The target was a carboxypeptidase regulatory-like domain-containing protein from Planctomycetota.

Target sequence: MNHNRPVLNNLPYSAATFCLTMVALAVGCTPPSQPSVTATGTVHVGGEPLSGAVVTLEPMRQTTGPNASAPVFDGKFQVPAAAGLHGGTYRVRVAMIPAELLGGLPAQQAASLPPADAVIDPAFDAESQLTCELKPGQPNVLAFAVEFLK

Starting minibinder sequence: MTRIYLVDSDGDRKLVAELRDGELRVDEEKLDELDLRFRAWRDKDGRVHYFVVPESDASVDQFFSKPYALSTEPVPEN

Predicted starting complex, target first:
Amino acid sequence: MNHNRPVLNNLPYSAATFCLTMVALAVGCTPPSQPSVTATGTVHVGGEPLSGAVVTLEPMRQTTGPNASAPVFDGKFQVPAAAGLHGGTYRVRVAMIPAELLGGLPAQQAASLPPADAVIDPAFDAESQLTCELKPGQPNVLAFAVEFLK
Amino acid sequence: MTRIYLVDSDGDRKLVAELRDGELRVDEEKLDELDLRFRAWRDKDGRVHYFVVPESDASVDQFFSKPYALSTEPVPEN
């Protein structure tokens, strides 16, 4: 049988009611906003701003939602609200982009890159214990200090 | 399966790549329209990393004044 009983009978067949409900929800019943999560921050290596890396924010423990990653140049990164991060605790990882994948960068950005063989110490990447707390509806300004592998 | 979305500060969220069973499929046309380079690499521990950067000098100022990020989601394969 190709036709099942309508599952959402209370909503789809009442266009006039649906329109009035939509207006009432938009005007009087919805909360002011769903707080968003943004993150901005810095990454330094030996006190110098890092370029040519990726910062990844991974939900940990009971935090849900997607991972977010952002490129790091001139020691800065940003994660906009459109990333869809939830509030909670995140593990932070920092990894150098392999030099062969950074060819063709504009000269200013290319000049800020560390030596091509620079690698972030696994203690800040694969084995990272860096964490942060992201709170909805307020700025999350982060600062990380990491080290290259010797 | 992992879906990779390109996101920006204007609220845009675009599906630009999918990783399924180690195979990365990239929407090159969408990235070309934005003049962005999307690349991925697998590190020595098997973890896959993704990034975007400007493809040419023409997009540099926009990229660094209004940064992009990537949002990645695992998707059930049913």

All structures, and every verdict on whether binding rose, fell or held steady, were computed rather than measured.

Round 1 made the substitution Val7→Ala in the binder's first strand, and predicted binding was unchanged. Valine had rested against target Pro80, Ala82 and Ala83, whereas alanine reached only Ala82 and Ala83. The contact with Pro80 appeared dispensable, as did a hydrogen bond lost between binder Arg13 and the backbone of target Ala82. The starting design remained the current lead.

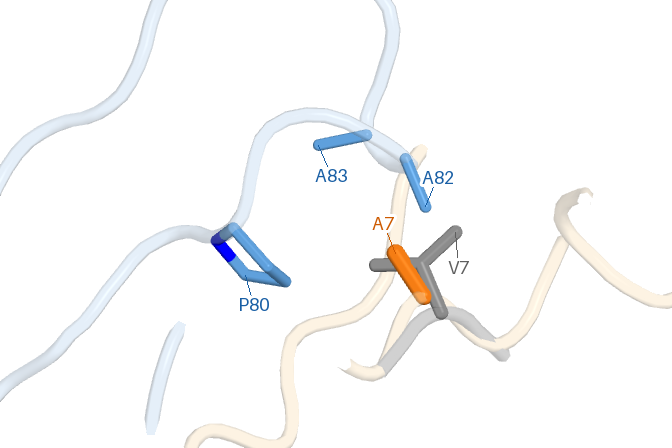
Val7→Ala, with the old side chain in gray, the new one in orange, and target Pro80, Ala82 and Ala83 in blue. Throughout, dashed lines are the polar contacts of just the one model drawn; the text goes by what most predictions agree on, which may be fewer bonds.

Round 2 combined Arg47→Glu with Ala69→Thr, giving what was expected to be a much weaker binder. Binder Arg47 had formed a salt bridge with target Glu58, which the negatively charged replacement could not keep. Threonine, on strand 6, pressed against target Ala70 and Pro80 and hydrogen-bonded to the Gln78 backbone, where alanine had made only light contact. Either the lost charge pair or crowding could have been responsible.

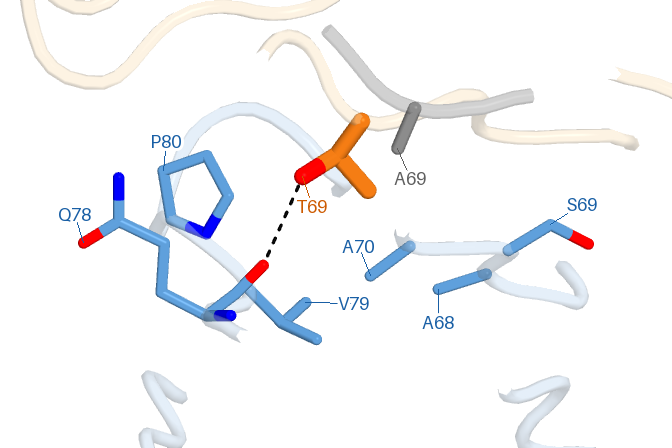
Ala69→Thr among target residues including Ala70, Gln78 and Pro80.

In round 3, Gln62→Glu left predicted binding about the same. Neither side chain at this position in helix 2 made lasting contact with the target, which probably explains why the added charge was tolerated. It was not carried forward.

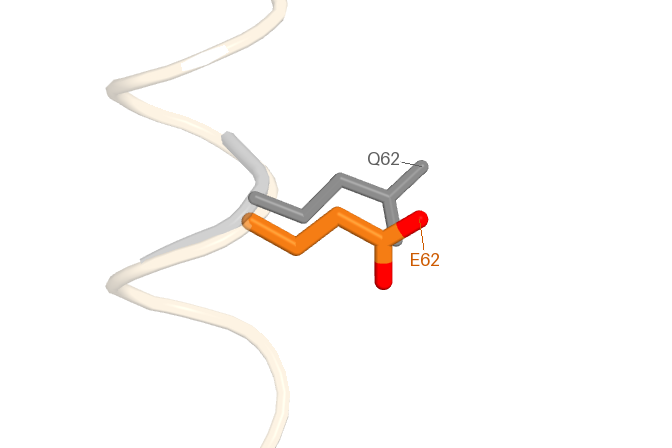
Gln62→Glu, with no target residue near enough to show.

Round 4 paired Val60→Thr with Leu70→Glu, and predicted binding was sharply reduced. Binder Val60 had lain against target Pro106, while Leu70 had shared a backbone hydrogen bond with target Ser69. The variant could not be placed reliably on the target, so its contacts were unknown. Both substitutions made hydrophobic positions polar, and either may have been costly.

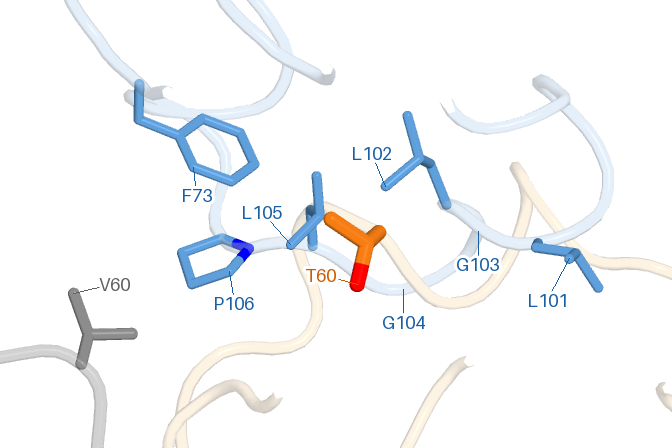
Val60→Thr near target Phe73, Leu105 and Pro106, with the variant superimposed on the earlier design's pose.

Arg39→Val and Asp57→Tyr followed in round 5 and reduced predicted binding. Valine on strand 4 sat closer to target Leu101 than arginine had, while the loop tyrosine merely grazed target Gly104 instead of Pro106. Binder Trp41 lost target Val54 and Met96, and binder Arg37 lost its hydrogen bond to the target's Gly103 backbone. Those losses along strand 4 may have outweighed the new hydrophobic contact.

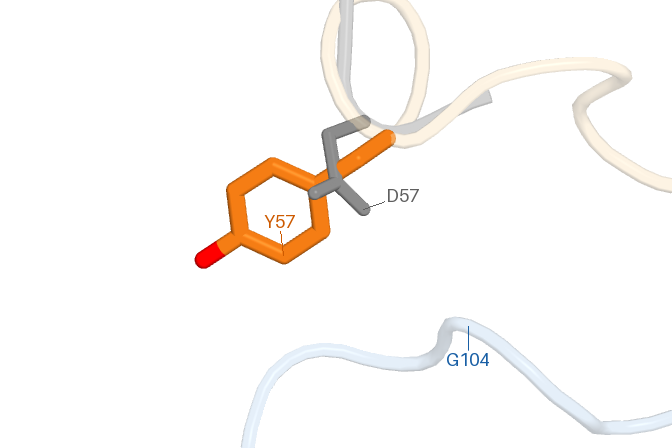
Asp57→Tyr beside target Gly104, with the old binder superimposed on the new pose.

The round 6 variant, carrying Trp41→Tyr and Phe64→Ile, was expected to be a weaker binder. Tryptophan had covered a hydrophobic patch of target Val54, Met96, Ile97, Pro98 and Leu101. The smaller tyrosine lay against only Pro98 and hydrogen-bonded to the Met96 backbone. In helix 2, isoleucine kept target Gln109 but lost Phe73. Reduced nonpolar coverage was a plausible cause, though neither substitution was tested alone.

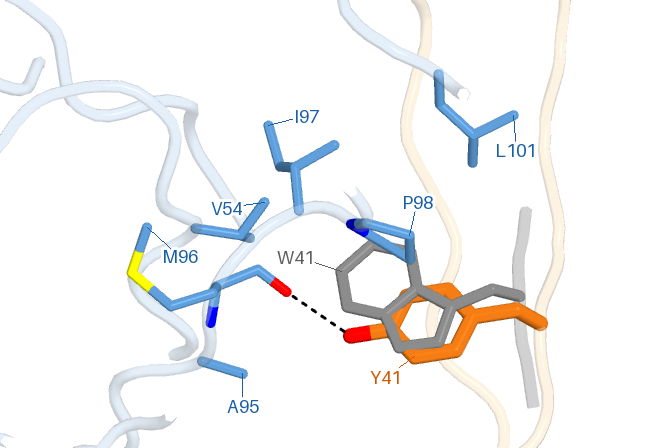
Trp41→Tyr with target Val54, Ala95, Met96, Ile97, Pro98 and Leu101.

Round 7 introduced Arg13→Ala and Phe64→Val, and predicted binding fell steeply. Alanine on strand 2 could not replace arginine's hydrogen bond to the backbone of target Ala82. Valine lost target Phe73 and only brushed Gln109. Because the Arg13 bond had vanished harmlessly in round 1, the small side chain at position 64 was a reasonable suspect, but the pairing left this unresolved.

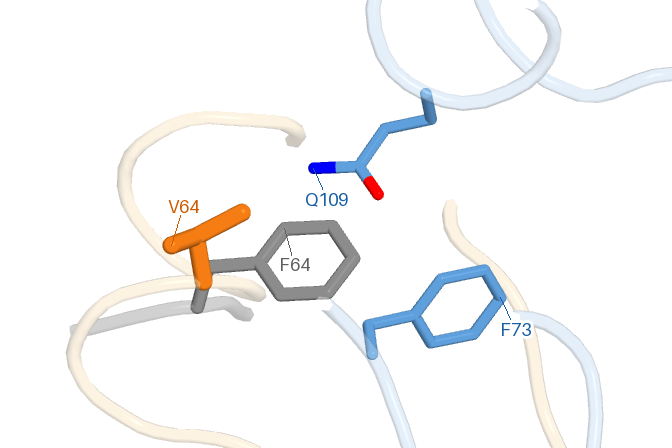
Phe64→Val beside target Phe73 and Gln109.

With Asp8→Phe and Arg39→Ser in round 8, predicted binding was reduced. Binder position 8 stayed at the fringe of target Pro80 and Ala82, leaving the new ring little to bury itself against, and position 39 stayed at the fringe of target Leu101. Other contacts were both gained and lost, and they offered no clear explanation.

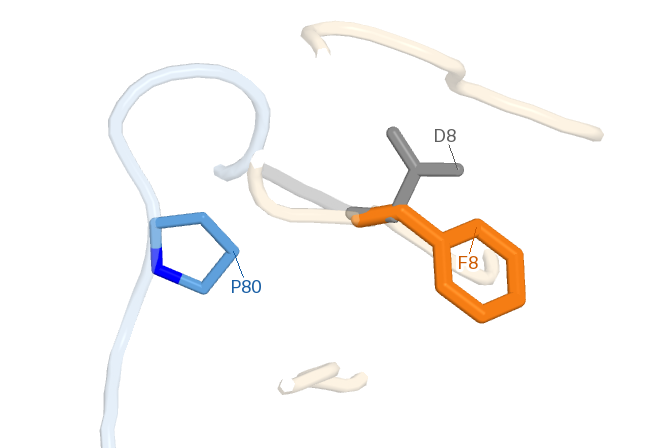
Asp8→Phe near target Pro80.

Round 9 tested Leu19→Ile in strand 2, with no appreciable change in predicted binding. Neither residue engaged the target steadily. Binder Val53 and Phe63 slipped away from target Phe73 and Pro71, respectively, suggesting that these contacts could lapse at little cost. The starting design was still the current lead.

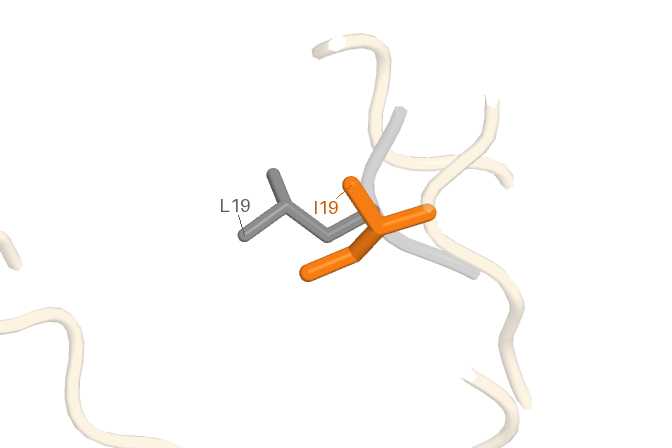
Leu19→Ile, with no target residue within drawing range.

Predicted binding also held steady after Glu73→Arg in round 10. Glutamate on strand 6 had only skimmed target Pro66, whereas the longer arginine lay along Gly65 and Pro66. Extra contact with this target loop apparently added little, and the substitution was not kept.

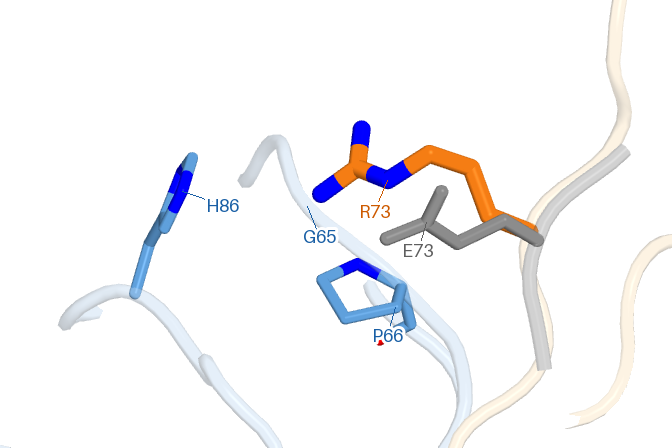
Glu73→Arg with target Gly65, Pro66 and His86.

Round 11 brought Ile4→Val and Tyr50→Pro, and predicted binding was improved. Position 4 in strand 1 had no stable target contact before or after. On strand 5, tyrosine had lightly touched target Val54 and Ser69, and proline brushed only Ser69. Elsewhere, binder Trp41 gained target Ala95, binder Arg37 gained a hydrogen bond to the target's Leu101 backbone, and binder Asp43 no longer sat near the like-charged target Asp125. The benefit may therefore have come from a subtle reseating of the binder, which could not be assigned to either substitution. Both were carried forward in the current lead.

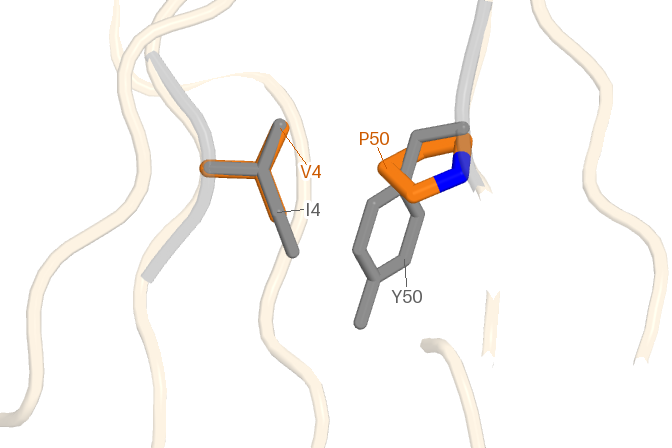
Tyr50→Pro and Ile4→Val, with no target residue close enough to appear.

Round 12 added Val7→Phe and Arg47→Lys to that design, and the result was expected to be a far weaker binder. Lysine preserved the salt bridge with target Glu58 and the contact with Arg93. Phenylalanine kept target Ala82 and Ala83 but lost Pro80, and binder Arg13 and Ser71 lost their hydrogen bonds to the backbone of those alanines. The bulky ring may have pushed this region apart, although a cost from lysine could not be excluded.

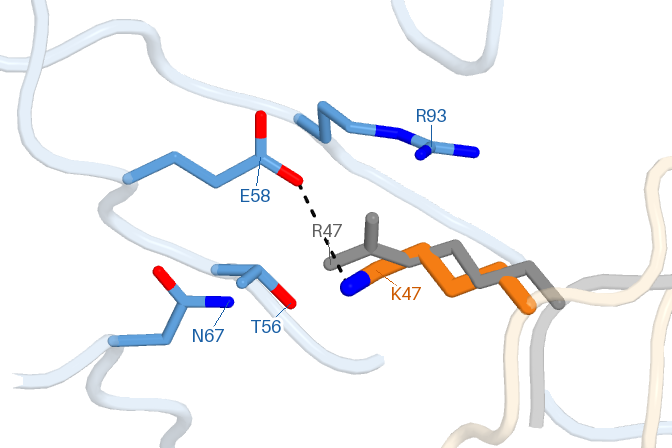
Arg47→Lys with target Thr56, Glu58, Asn67 and Arg93.

In round 13, Phe64→Tyr left predicted binding essentially unchanged. The ring exchanged target Phe73 and Gln109 for Gln108, while binder Pro54 picked up Gln109. Together with rounds 6 and 7, this hinted that a large aromatic side chain mattered more here than contact with Phe73 itself. The current lead kept phenylalanine.

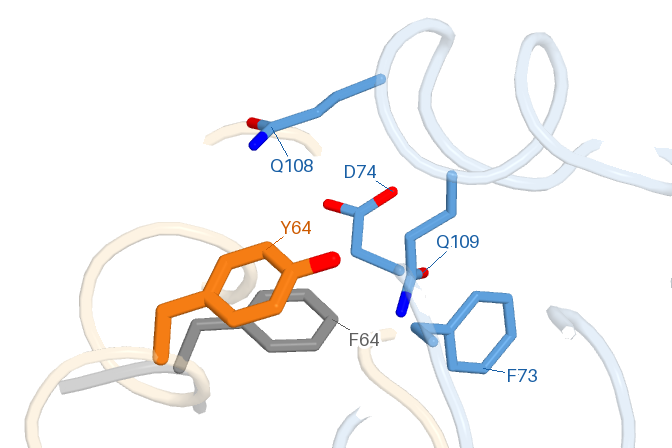
Phe64→Tyr with target Phe73, Asp74, Gln108 and Gln109.

Ala69→Arg, in round 14, greatly reduced predicted binding. Alanine had sat in light contact with target Ser69, Ala70, Gln78, Val79 and Pro80, and with arginine no dependable bound arrangement emerged. The space probably could not accommodate a long, charged side chain, and a size limit would also fit the threonine result in round 2.

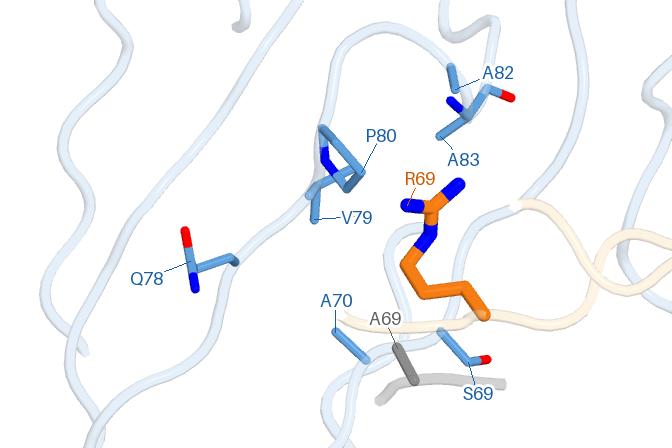
Ala69→Arg among target residues including Ser69, Ala70, Gln78, Val79 and Pro80.

Round 15 tried Thr72→Ala on strand 6, and predicted binding was preserved. The hydrogen bond to target Asn67 ran from backbone to backbone and survived the change, so the threonine side chain seemed unnecessary for it. The current lead stayed as it was.

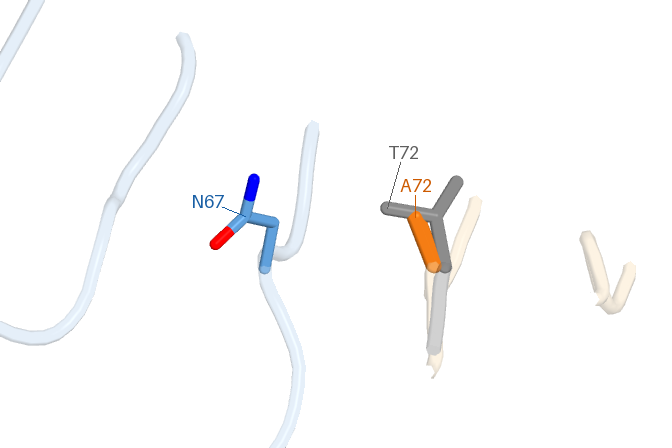
Thr72→Ala beside target Asn67.

Round 16 made Val52→Tyr on strand 5, yielding what was expected to be a much weaker binder. Tyrosine settled against target Pro71, which valine had scarcely reached, but binder Trp41 lost target Ala95. The larger ring may have disturbed the seating of the sheet, though these modest contact changes did not account for so large a drop.

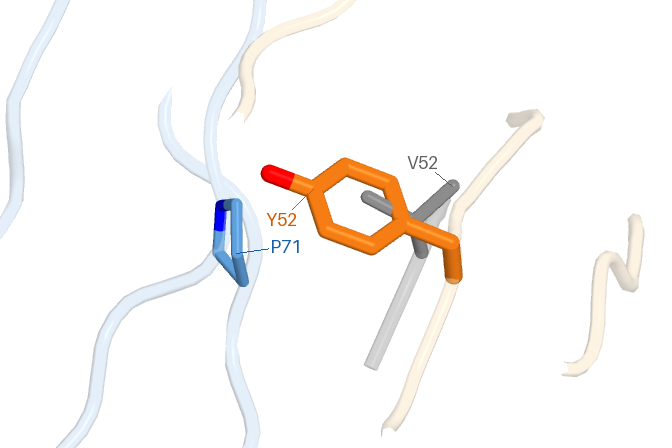
Val52→Tyr beside target Pro71.

The round 17 variant, with Pro67→Ser in the loop before strand 6, was expected to be a stronger binder. Serine kept proline's contact with target Gln78 and added a hydrogen bond to it. In another loop, binder Pro54 and Asp57 closed onto target Pro106, and Asp57 hydrogen-bonded to the backbone of target Ala107. A polar partner for Gln78 and a less constrained loop may both have helped. Ser67 joined Val4 and Pro50 in the current lead.

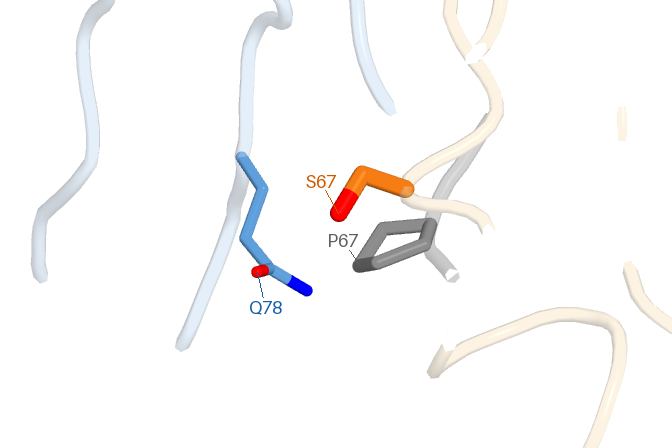
Pro67→Ser beside target Gln78.

In round 18, Leu70→Phe reduced predicted binding. The backbone hydrogen bond to target Ser69 persisted, but binder Asp57 lost target Pro106 and Ala107, and binder Trp41 lost target Ala95. The ring may have shifted the binder, at a cost that a new salt bridge from binder Asp43 to target Arg93 did not repay. Leucine was retained.

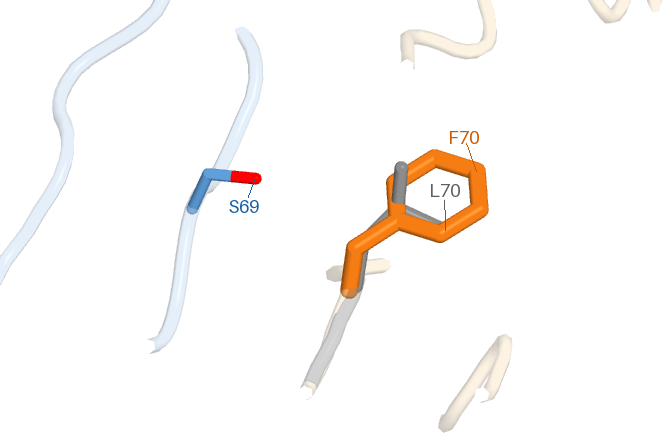
Leu70→Phe beside target Ser69.

The best design overall came from round 17 and carried Ile4→Val, Tyr50→Pro and Pro67→Ser. It was expected to be a much stronger binder than the starting design, and its interface was modelled with confidence.

Final sequence: MTRVYLVDSDGDRKLVAELRDGELRVDEEKLDELDLRFRAWRDKDGRVHPFVVPESDASVDQFFSKSYALSTEPVPEN

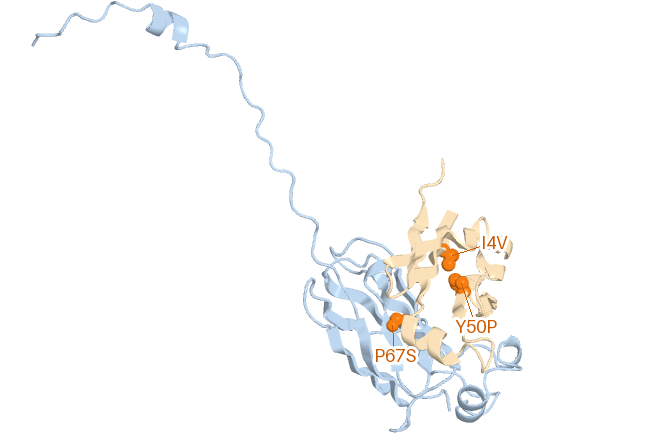
The whole final complex, with the target in pale blue, the binder in pale orange, and the side chains from Ile4→Val, Tyr50→Pro and Pro67→Ser as orange spheres.

The predictions favored a binder that joined backbone pairing to broad hydrophobic coverage. Binder Leu70 and Thr72 paired with the backbone of target Ser69 and Asn67, with leucine preferred at position 70 and alanine tolerated at 72. Binder Trp41 and Phe51 covered the patch around target Val54, Ile97 and Leu101, while binder Val53, Val60, Phe63 and an aromatic residue at 64 lined the surface around target Pro71, Phe73 and Pro106. The favored polar residues were Arg47, facing target Glu58, and Ser67, bonding to target Gln78, with Arg37 reaching the target backbone. Pro50 and Val4 were favored as a pair.

The predictions argued against bulky replacements at binder positions 52, 69 and 70. Less certainly, because the substitutions came in pairs, they also disfavored a large ring at 7, a smaller ring at 41, an acid at 47, polar residues at 60 or 70, and smaller aliphatic side chains at 64.